Sequence variants of a minibinder against a cytochrome c domain-containing protein

The target was a cytochrome c domain-containing protein from Burkholderiales.

Target sequence: MMGWRHRLLALACAFASQSLWAQTPGAALFEAHCSACHQADGSGTVGLAPALKGAHWPTLGKDRQYLPTVLTKGLSGRIEVNGQVFVGSMPAFASQLDDAALALLAQHVRVLQNSAEGEPPYTAAELATARQTAGSPPQTRQKRQALLGLR

Starting binder sequence: LIILKIQLIIVKIKMKKIVRKKNKLRAKVKKIDAELARIGNRNKRERRKLLKRKRKLQYRILPYVRRYMPLFFRQFELQNQIAEVEAAMQ

Predicted complex (target, then binder):
Amino acid sequence: MMGWRHRLLALACAFASQSLWAQTPGAALFEAHCSACHQADGSGTVGLAPALKGAHWPTLGKDRQYLPTVLTKGLSGRIEVNGQVFVGSMPAFASQLDDAALALLAQHVRVLQNSAEGEPPYTAAELATARQTAGSPPQTRQKRQALLGLR
Amino acid sequence: LIILKIQLIIVKIKMKKIVRKKNKLRAKVKKIDAELARIGNRNKRERRKLLKRKRKLQYRILPYVRRYMPLFFRQFELQNQIAEVEAAMQ
Repeated sequence: MMGWRHRLLALACAFASQSLWAQTPGAALFEAHCSACHQADGSGTVGLAPALKGAHWPTLGKDRQYLPTVLTKGLSGRIEVNGQVFVGSMPAFASQLDDAALALLAQHVRVLQNSAEGEPPYTAAELATARQTAGSPPQTRQKRQALLGLR
Repeated sequence: LIILKIQLIIVKIKMKKIVRKKNKLRAKVKKIDAELARIGNRNKRERRKLLKRKRKLQYRILPYVRRYMPLFFRQFELQNQIAEVEAAMQ
């Protein structure tokens, strides 16, 4: 007869967690801060927010500082993602989220890309390093283009 | 300060309302994805019909995201202004 109390707790948690199930904090942070534009599956929004998946990500993901730089500094300018051109900006989250939260978000992006297994999780220290490194949204674009062998 | 905090609450309410409506469309997309997974590649005509419906729903989501984005940037501006005022009161 003791299982009923555990079932009530599970129901309350599920009801409070409307959009998840991934019980991970990274998924919850992504839903709160990113999914309105990028969608929960990372597919993006045509013409407004790029997909977070694509053939460019094996190259970008090899640089452990790229995602931390995007999250801490933002990204602006003209980029092409999966054959679509995007001109605009993504804001820097450094003033909105702490390093631990940003690390969980970076990790969740790698989960969406099916690339998280076999690599270490992002750490708050990696995000602190990116936060403290000089940069700007256009410089993030320059780094992206350099990593991809583009001008 | 109090005026900025009230403006932030209003912006967050507008953002939440848009997300709620967008997520109703996203729930329909999730149902299509589940049906696509269930039928697999066995019925190419039905699969193609479902993919077309999914694409139309994704384009219906677009105007909600377009309305959301300026509010999202305004939220950042208000949060920064509040932080500056609070720091100046120090």

All structures and binding outcomes described here were computed predictions, not measurements.

The first variant put asparagine in place of the binder's Val65, a residue of helix 2 that rested against the target's Cys37, Thr45 and Leu48. It ranked far worse than its parent, the starting design, and was dropped. No reliable binding arrangement was predicted, suggesting that this largely nonpolar spot could not satisfy a polar amide.

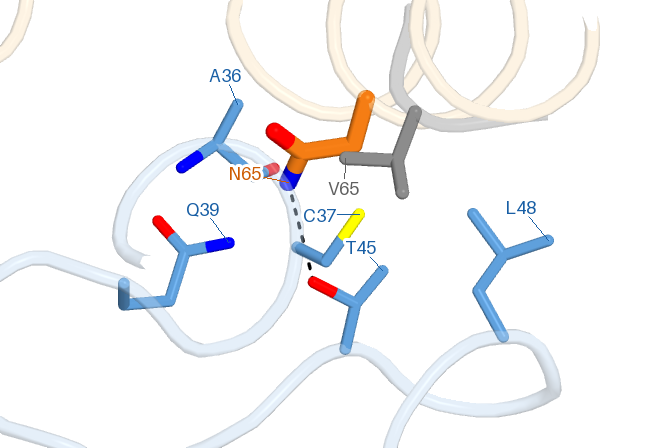
Asparagine (orange) in place of Val65 (gray), with the target's Ala36, Cys37, Gln39, Thr45 and Leu48 in blue. Each close-up shows one of several predicted models, with close polar atoms joined by dashes; the discussion ignores those that don't recur across predictions.

On binder helix 1, glutamate went in place of Asn23, which only grazed the target's Glu31. The ranking was about the same, and the parent was kept. The mutation brought two negative charges close together, but water may have screened their repulsion at the edge of the interface.

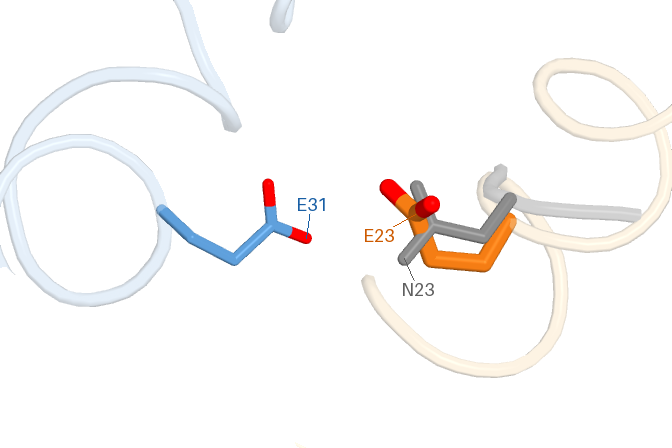
Glutamate in place of Asn23, with the target's Glu31.

Asparagine was then tried in place of Gln79, a helix 2 residue that lay against the target's Gln96 and hydrogen-bonded to it. This variant was predicted to bind better and became the parent. Asn79 kept both interactions, and the neighbouring binder residue Asn80 gained its own hydrogen bond to Gln96. Shortening the side chain by one carbon probably let both amides reach the same partner.

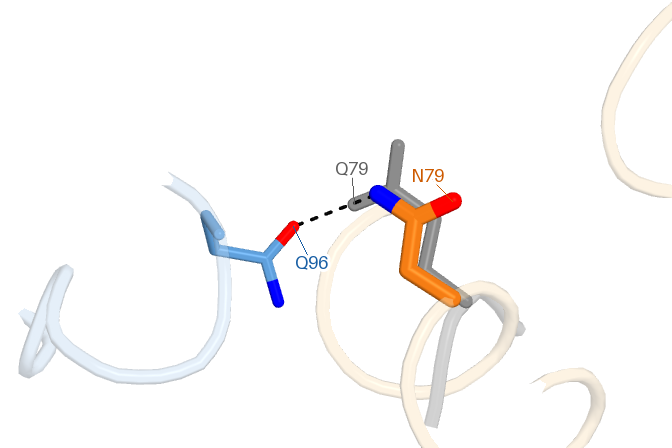
Asparagine in place of Gln79, with the target's Gln96.

Histidine in place of Phe73 altered a helix 2 ring that sat against the target's Pro91. Predicted binding was essentially unchanged, so the parent stayed. His73 still met the proline, which suggested that a more polar ring could serve equally well there.

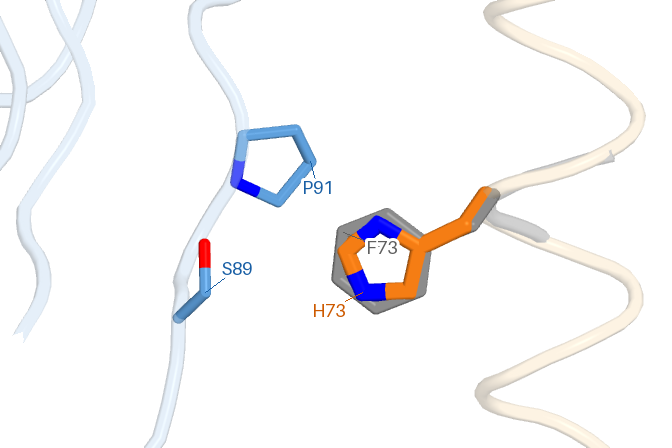
Histidine in place of Phe73, with the target's Ser89 and Pro91.

Another variant carried threonine in place of Ile61, on helix 2, where the isoleucine made only glancing contact with the target's Gln39. It ranked far worse and was discarded. Thr61 brushed the target's Thr45, and the binder's Leu62 lost contact with the target's Leu48. These small shifts did not explain so large a drop, though isoleucine may have helped support the binder's own fold.

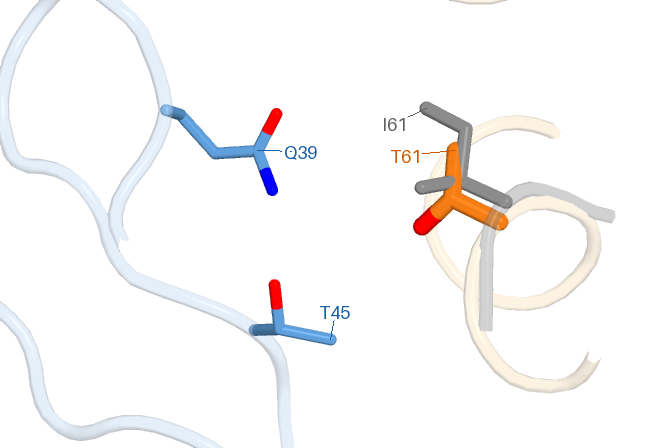
Threonine in place of Ile61, with the target's Gln39 and Thr45.

Farther along helix 2, valine was put in place of Phe72, whose ring leaned on the target's Pro91 and Phe93. The variant was predicted to bind worse and was not kept. Val72 scarcely reached Pro91. Elsewhere, the binder's Lys22 lost its contacts with the target's Ala36 and Gln39, and its Leu62 parted from the target's Leu48. Valine was probably too short to fill the space, allowing the binder to sit differently.

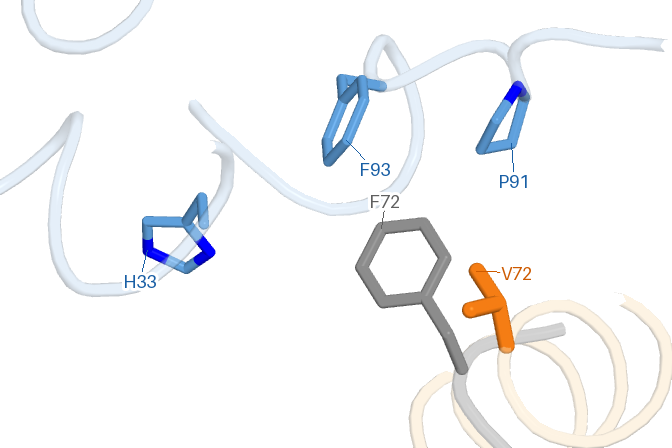
Valine in place of Phe72, with the target's His33, Pro91 and Phe93.

Leucine in place of Phe72 changed the same contact with the target's Pro91 and Phe93. This variant ranked better and became the parent, carrying Asn79 with it. Leu72 rested on Pro91 without engaging Phe93. The binder's Lys22 gained a hydrogen bond to the backbone of the target's Ser35, and its Phe73 now touched the target's Ser89. Leucine reaches farther than valine and suits a helix better, so it may have preserved the proline contact while seating more easily than a rigid ring.

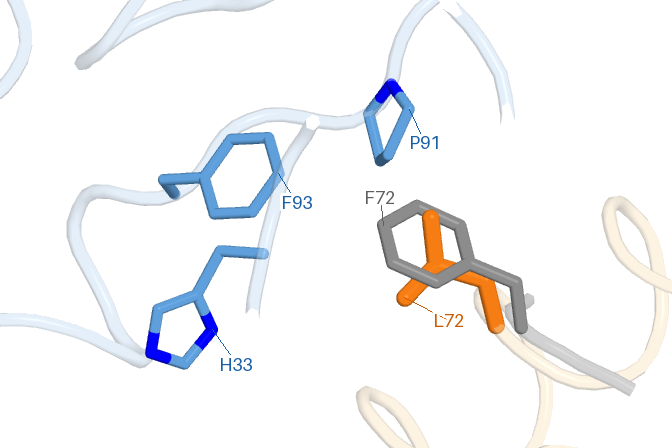
Leucine in place of Phe72, with the target's His33, Pro91 and Phe93.

Next came histidine in place of Lys22. From helix 1, the lysine touched the target's Ala36 and hydrogen-bonded to its Gln39 and Ser35 backbone. Predicted binding was far worse, and lysine was retained. His22 kept only the Ala36 contact. The binder's Arg26 switched its salt bridge from the target's Asp41 to Glu31, while its Phe73 picked up the target's Met90. Histidine, shorter and mostly uncharged, probably could not reproduce the bonds made by lysine's flexible, charged tip.

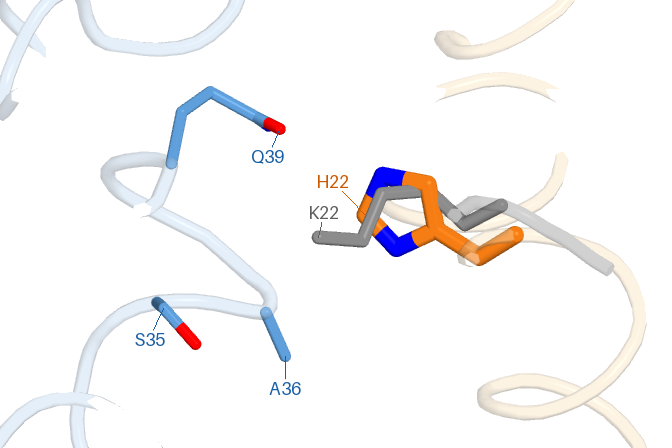
Histidine in place of Lys22, with the target's Ser35, Ala36 and Gln39.

Glutamine went in place of Tyr68, a helix 2 residue that covered Ala36 and Cys37 on a helical stretch of the target. The variant ranked far worse and was set aside. The binder could no longer be placed on the target with confidence. A likely reason was that a narrow, polar side chain could not shield these small residues as the broad ring had.

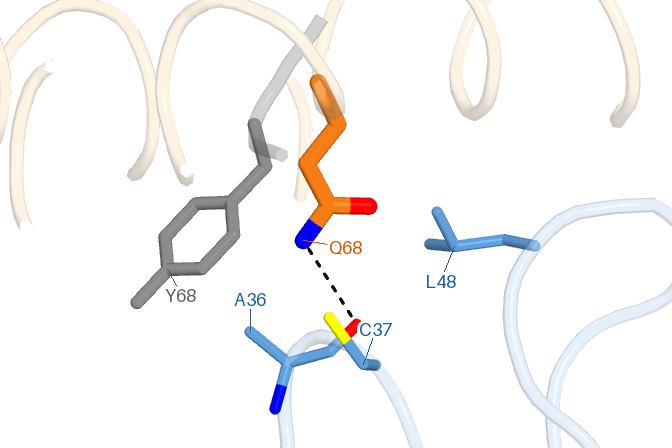
Glutamine in place of Tyr68, with the target's Ala36, Cys37 and Leu48.

Alanine in place of Leu62 shortened a helix 2 side chain that pressed against the target's Leu48. The variant was predicted to bind better, and Ala62 joined Asn79 and Leu72 in the parent. The alanine only skimmed the target's Thr45, Val46 and Leu48, but the binder's Tyr59 now met Val46 and its Arg66 met Leu48. Removing bulk seemed to let the adjacent helical turns settle against this target loop.

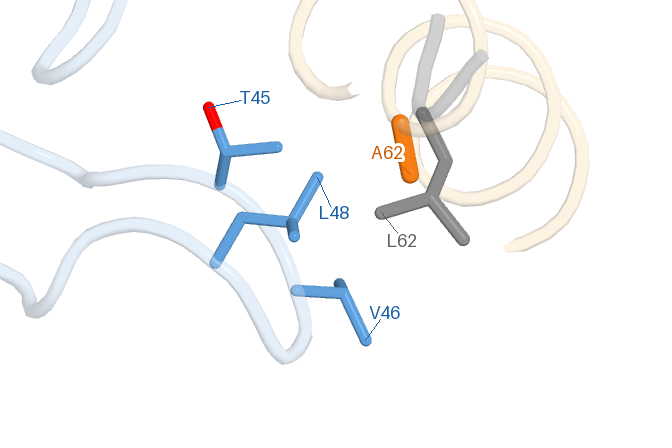
Alanine in place of Leu62, with the target's Thr45, Val46 and Leu48.

Back on helix 1, serine was tried in place of Asn23, which still lightly touched the target's Glu31. It ranked worse, leaving the parent as it was. Ser23 had no consistent target partner, and the binder's Lys22 lost its bond to the backbone of the target's Ser35. Since glutamate had been tolerated in an earlier parent, a side chain longer than serine may have helped position the neighbouring lysine.

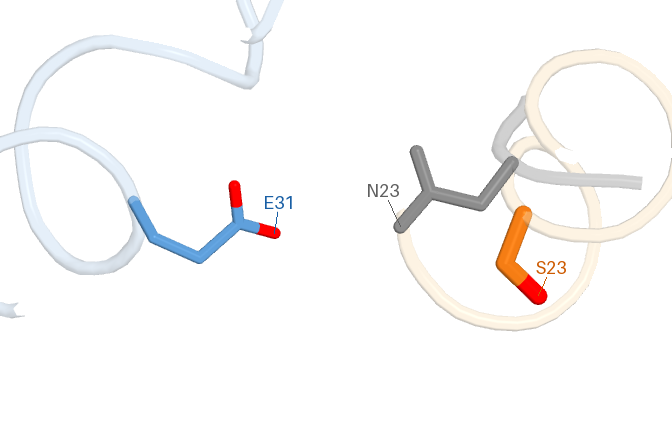
Serine in place of Asn23, with the target's Glu31.

Leucine was placed on helix 2 in place of Asn80, which by then hydrogen-bonded to the target's Ser95 and Gln96. The variant ranked about level with the parent and was not carried forward. Leu80 gave up those bonds and lay against Ser95. Exposed hydrogen bonds compete with water, so the new packing may have been enough to offset their loss.

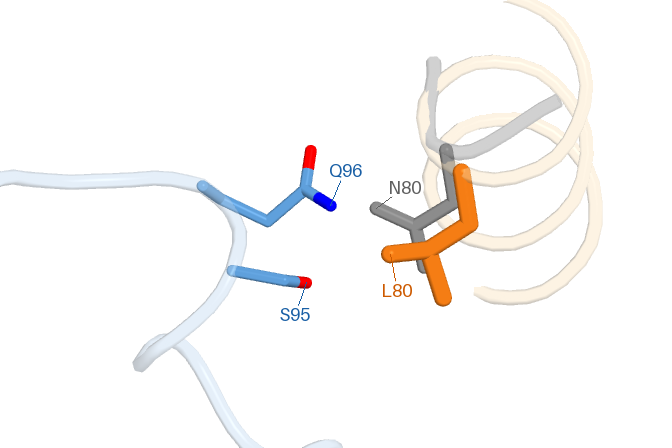
Leucine in place of Asn80, with the target's Ser95 and Gln96.

Arginine in place of Tyr59 changed the helix 2 residue lying on the target's Val46. Predicted binding hardly moved, and tyrosine stayed. Arg59 made no lasting contact with the target, which implied that the Val46 contact contributed little by itself.

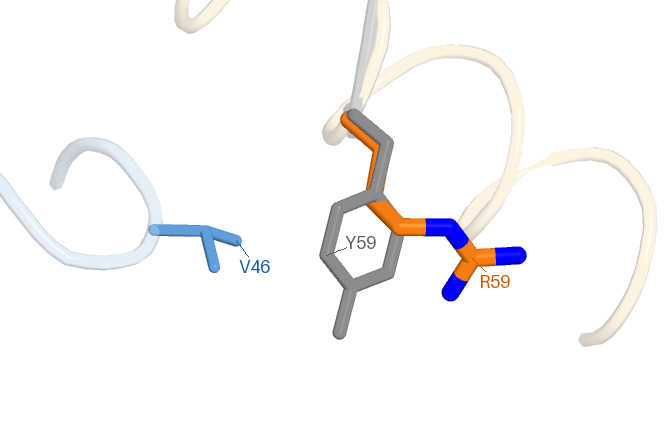
Arginine in place of Tyr59, with the target's Val46.

Isoleucine then went in place of Phe73, which in this parent touched the target's Ser89 and Pro91. The two designs ranked about equally, so the parent was kept. Ile73 held only the Pro91 contact, suggesting that neither an aromatic ring nor the Ser89 contact was needed.

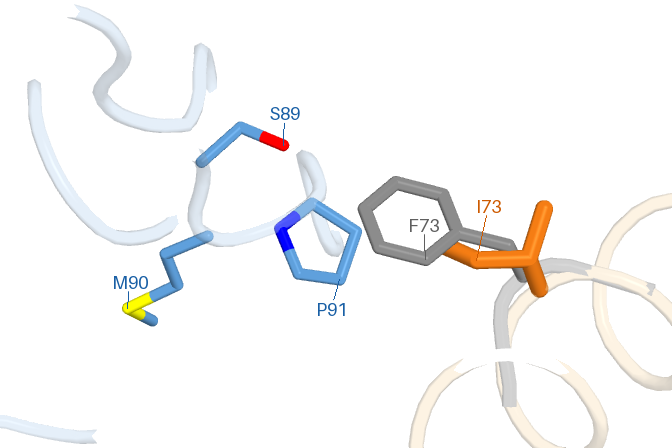
Isoleucine in place of Phe73, with the target's Ser89, Met90 and Pro91.

Valine in place of Phe73 set a smaller side chain where the ring had met the target's Ser89 and Pro91. The ranking again stayed about the same, and the parent remained. Val73 had no stable contact with the target at all, so this position apparently added little to predicted binding.

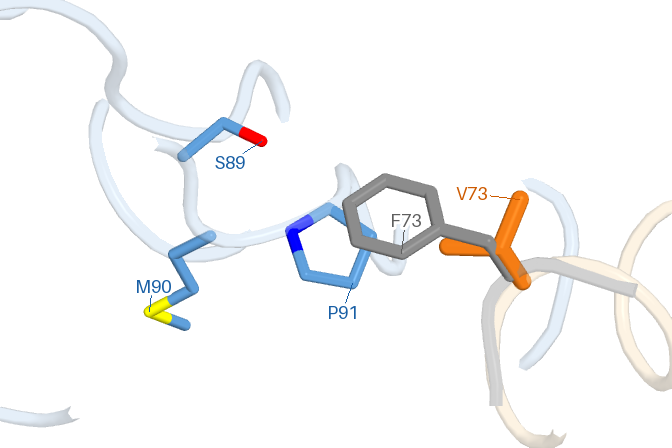
Valine in place of Phe73, with the target's Ser89, Met90 and Pro91.

Tyrosine was put in place of Val65, the helix 2 residue nestled among the target's Cys37, Thr45 and Leu48. The variant was predicted to bind far worse and was dropped. Tyr65 kept those contacts, added packing against the target's Ala36, and hydrogen-bonded to its Gln39, Thr45 and Ala36 backbone. On binder helix 1, however, Lys22 lost the target's Ser35 and Ala36, and Arg26 lost its salt bridge to the target's Asp41 while gaining a hydrogen bond to Gln39. The large ring probably displaced helix 1, at a cost that its own new contacts did not repay.

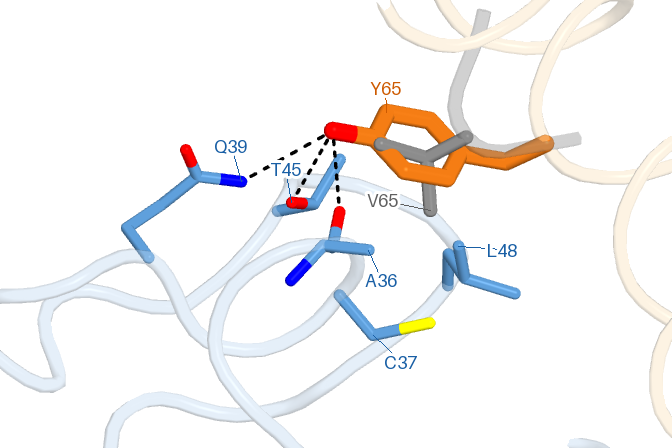
Tyrosine in place of Val65, with the target's Ala36, Cys37, Gln39, Thr45 and Leu48.

The best design overall carried alanine in place of Leu62, leucine in place of Phe72 and asparagine in place of Gln79. It ranked far better than the starting design, and its interface was predicted with confidence.

Final binder sequence: LIILKIQLIIVKIKMKKIVRKKNKLRAKVKKIDAELARIGNRNKRERRKLLKRKRKLQYRIAPYVRRYMPLLFRQFELNNQIAEVEAAMQ

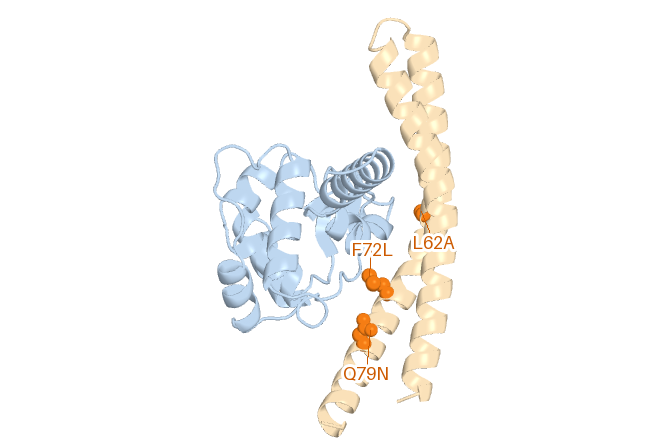
The whole final complex, with the target in pale blue, the binder in pale orange and the side chains that differ from the start as orange spheres.

Against this target, the predictions favored a closely fitted hydrophobic face on binder helix 2. It consisted of compact Val65 against the target's Cys37, Thr45 and Leu48, aromatic Tyr68 over its Ala36 and Cys37, and medium-sized Leu72 on its Pro91. A small residue was preferred at binder position 62, and Ile61 mattered despite little direct contact. The binder's Met69 and Phe76 also lay in the interface, but were never varied.

Around that face, the predictions favored polar side chains of suitable length: lysine at binder position 22 to reach the target's Ser35 backbone and Gln39, and asparagine at 79 for the target's Gln96. The salt bridge from the binder's Arg26 to the target's Asp41 may also be worth preserving, although no variant isolated it. Binder positions 59, 73 and 80 tolerated the mutations tried. The choices to avoid were a polar or bulky residue at 65, glutamine at 68, threonine at 61, histidine at 22 and, less severely, valine at 72 and serine at 23.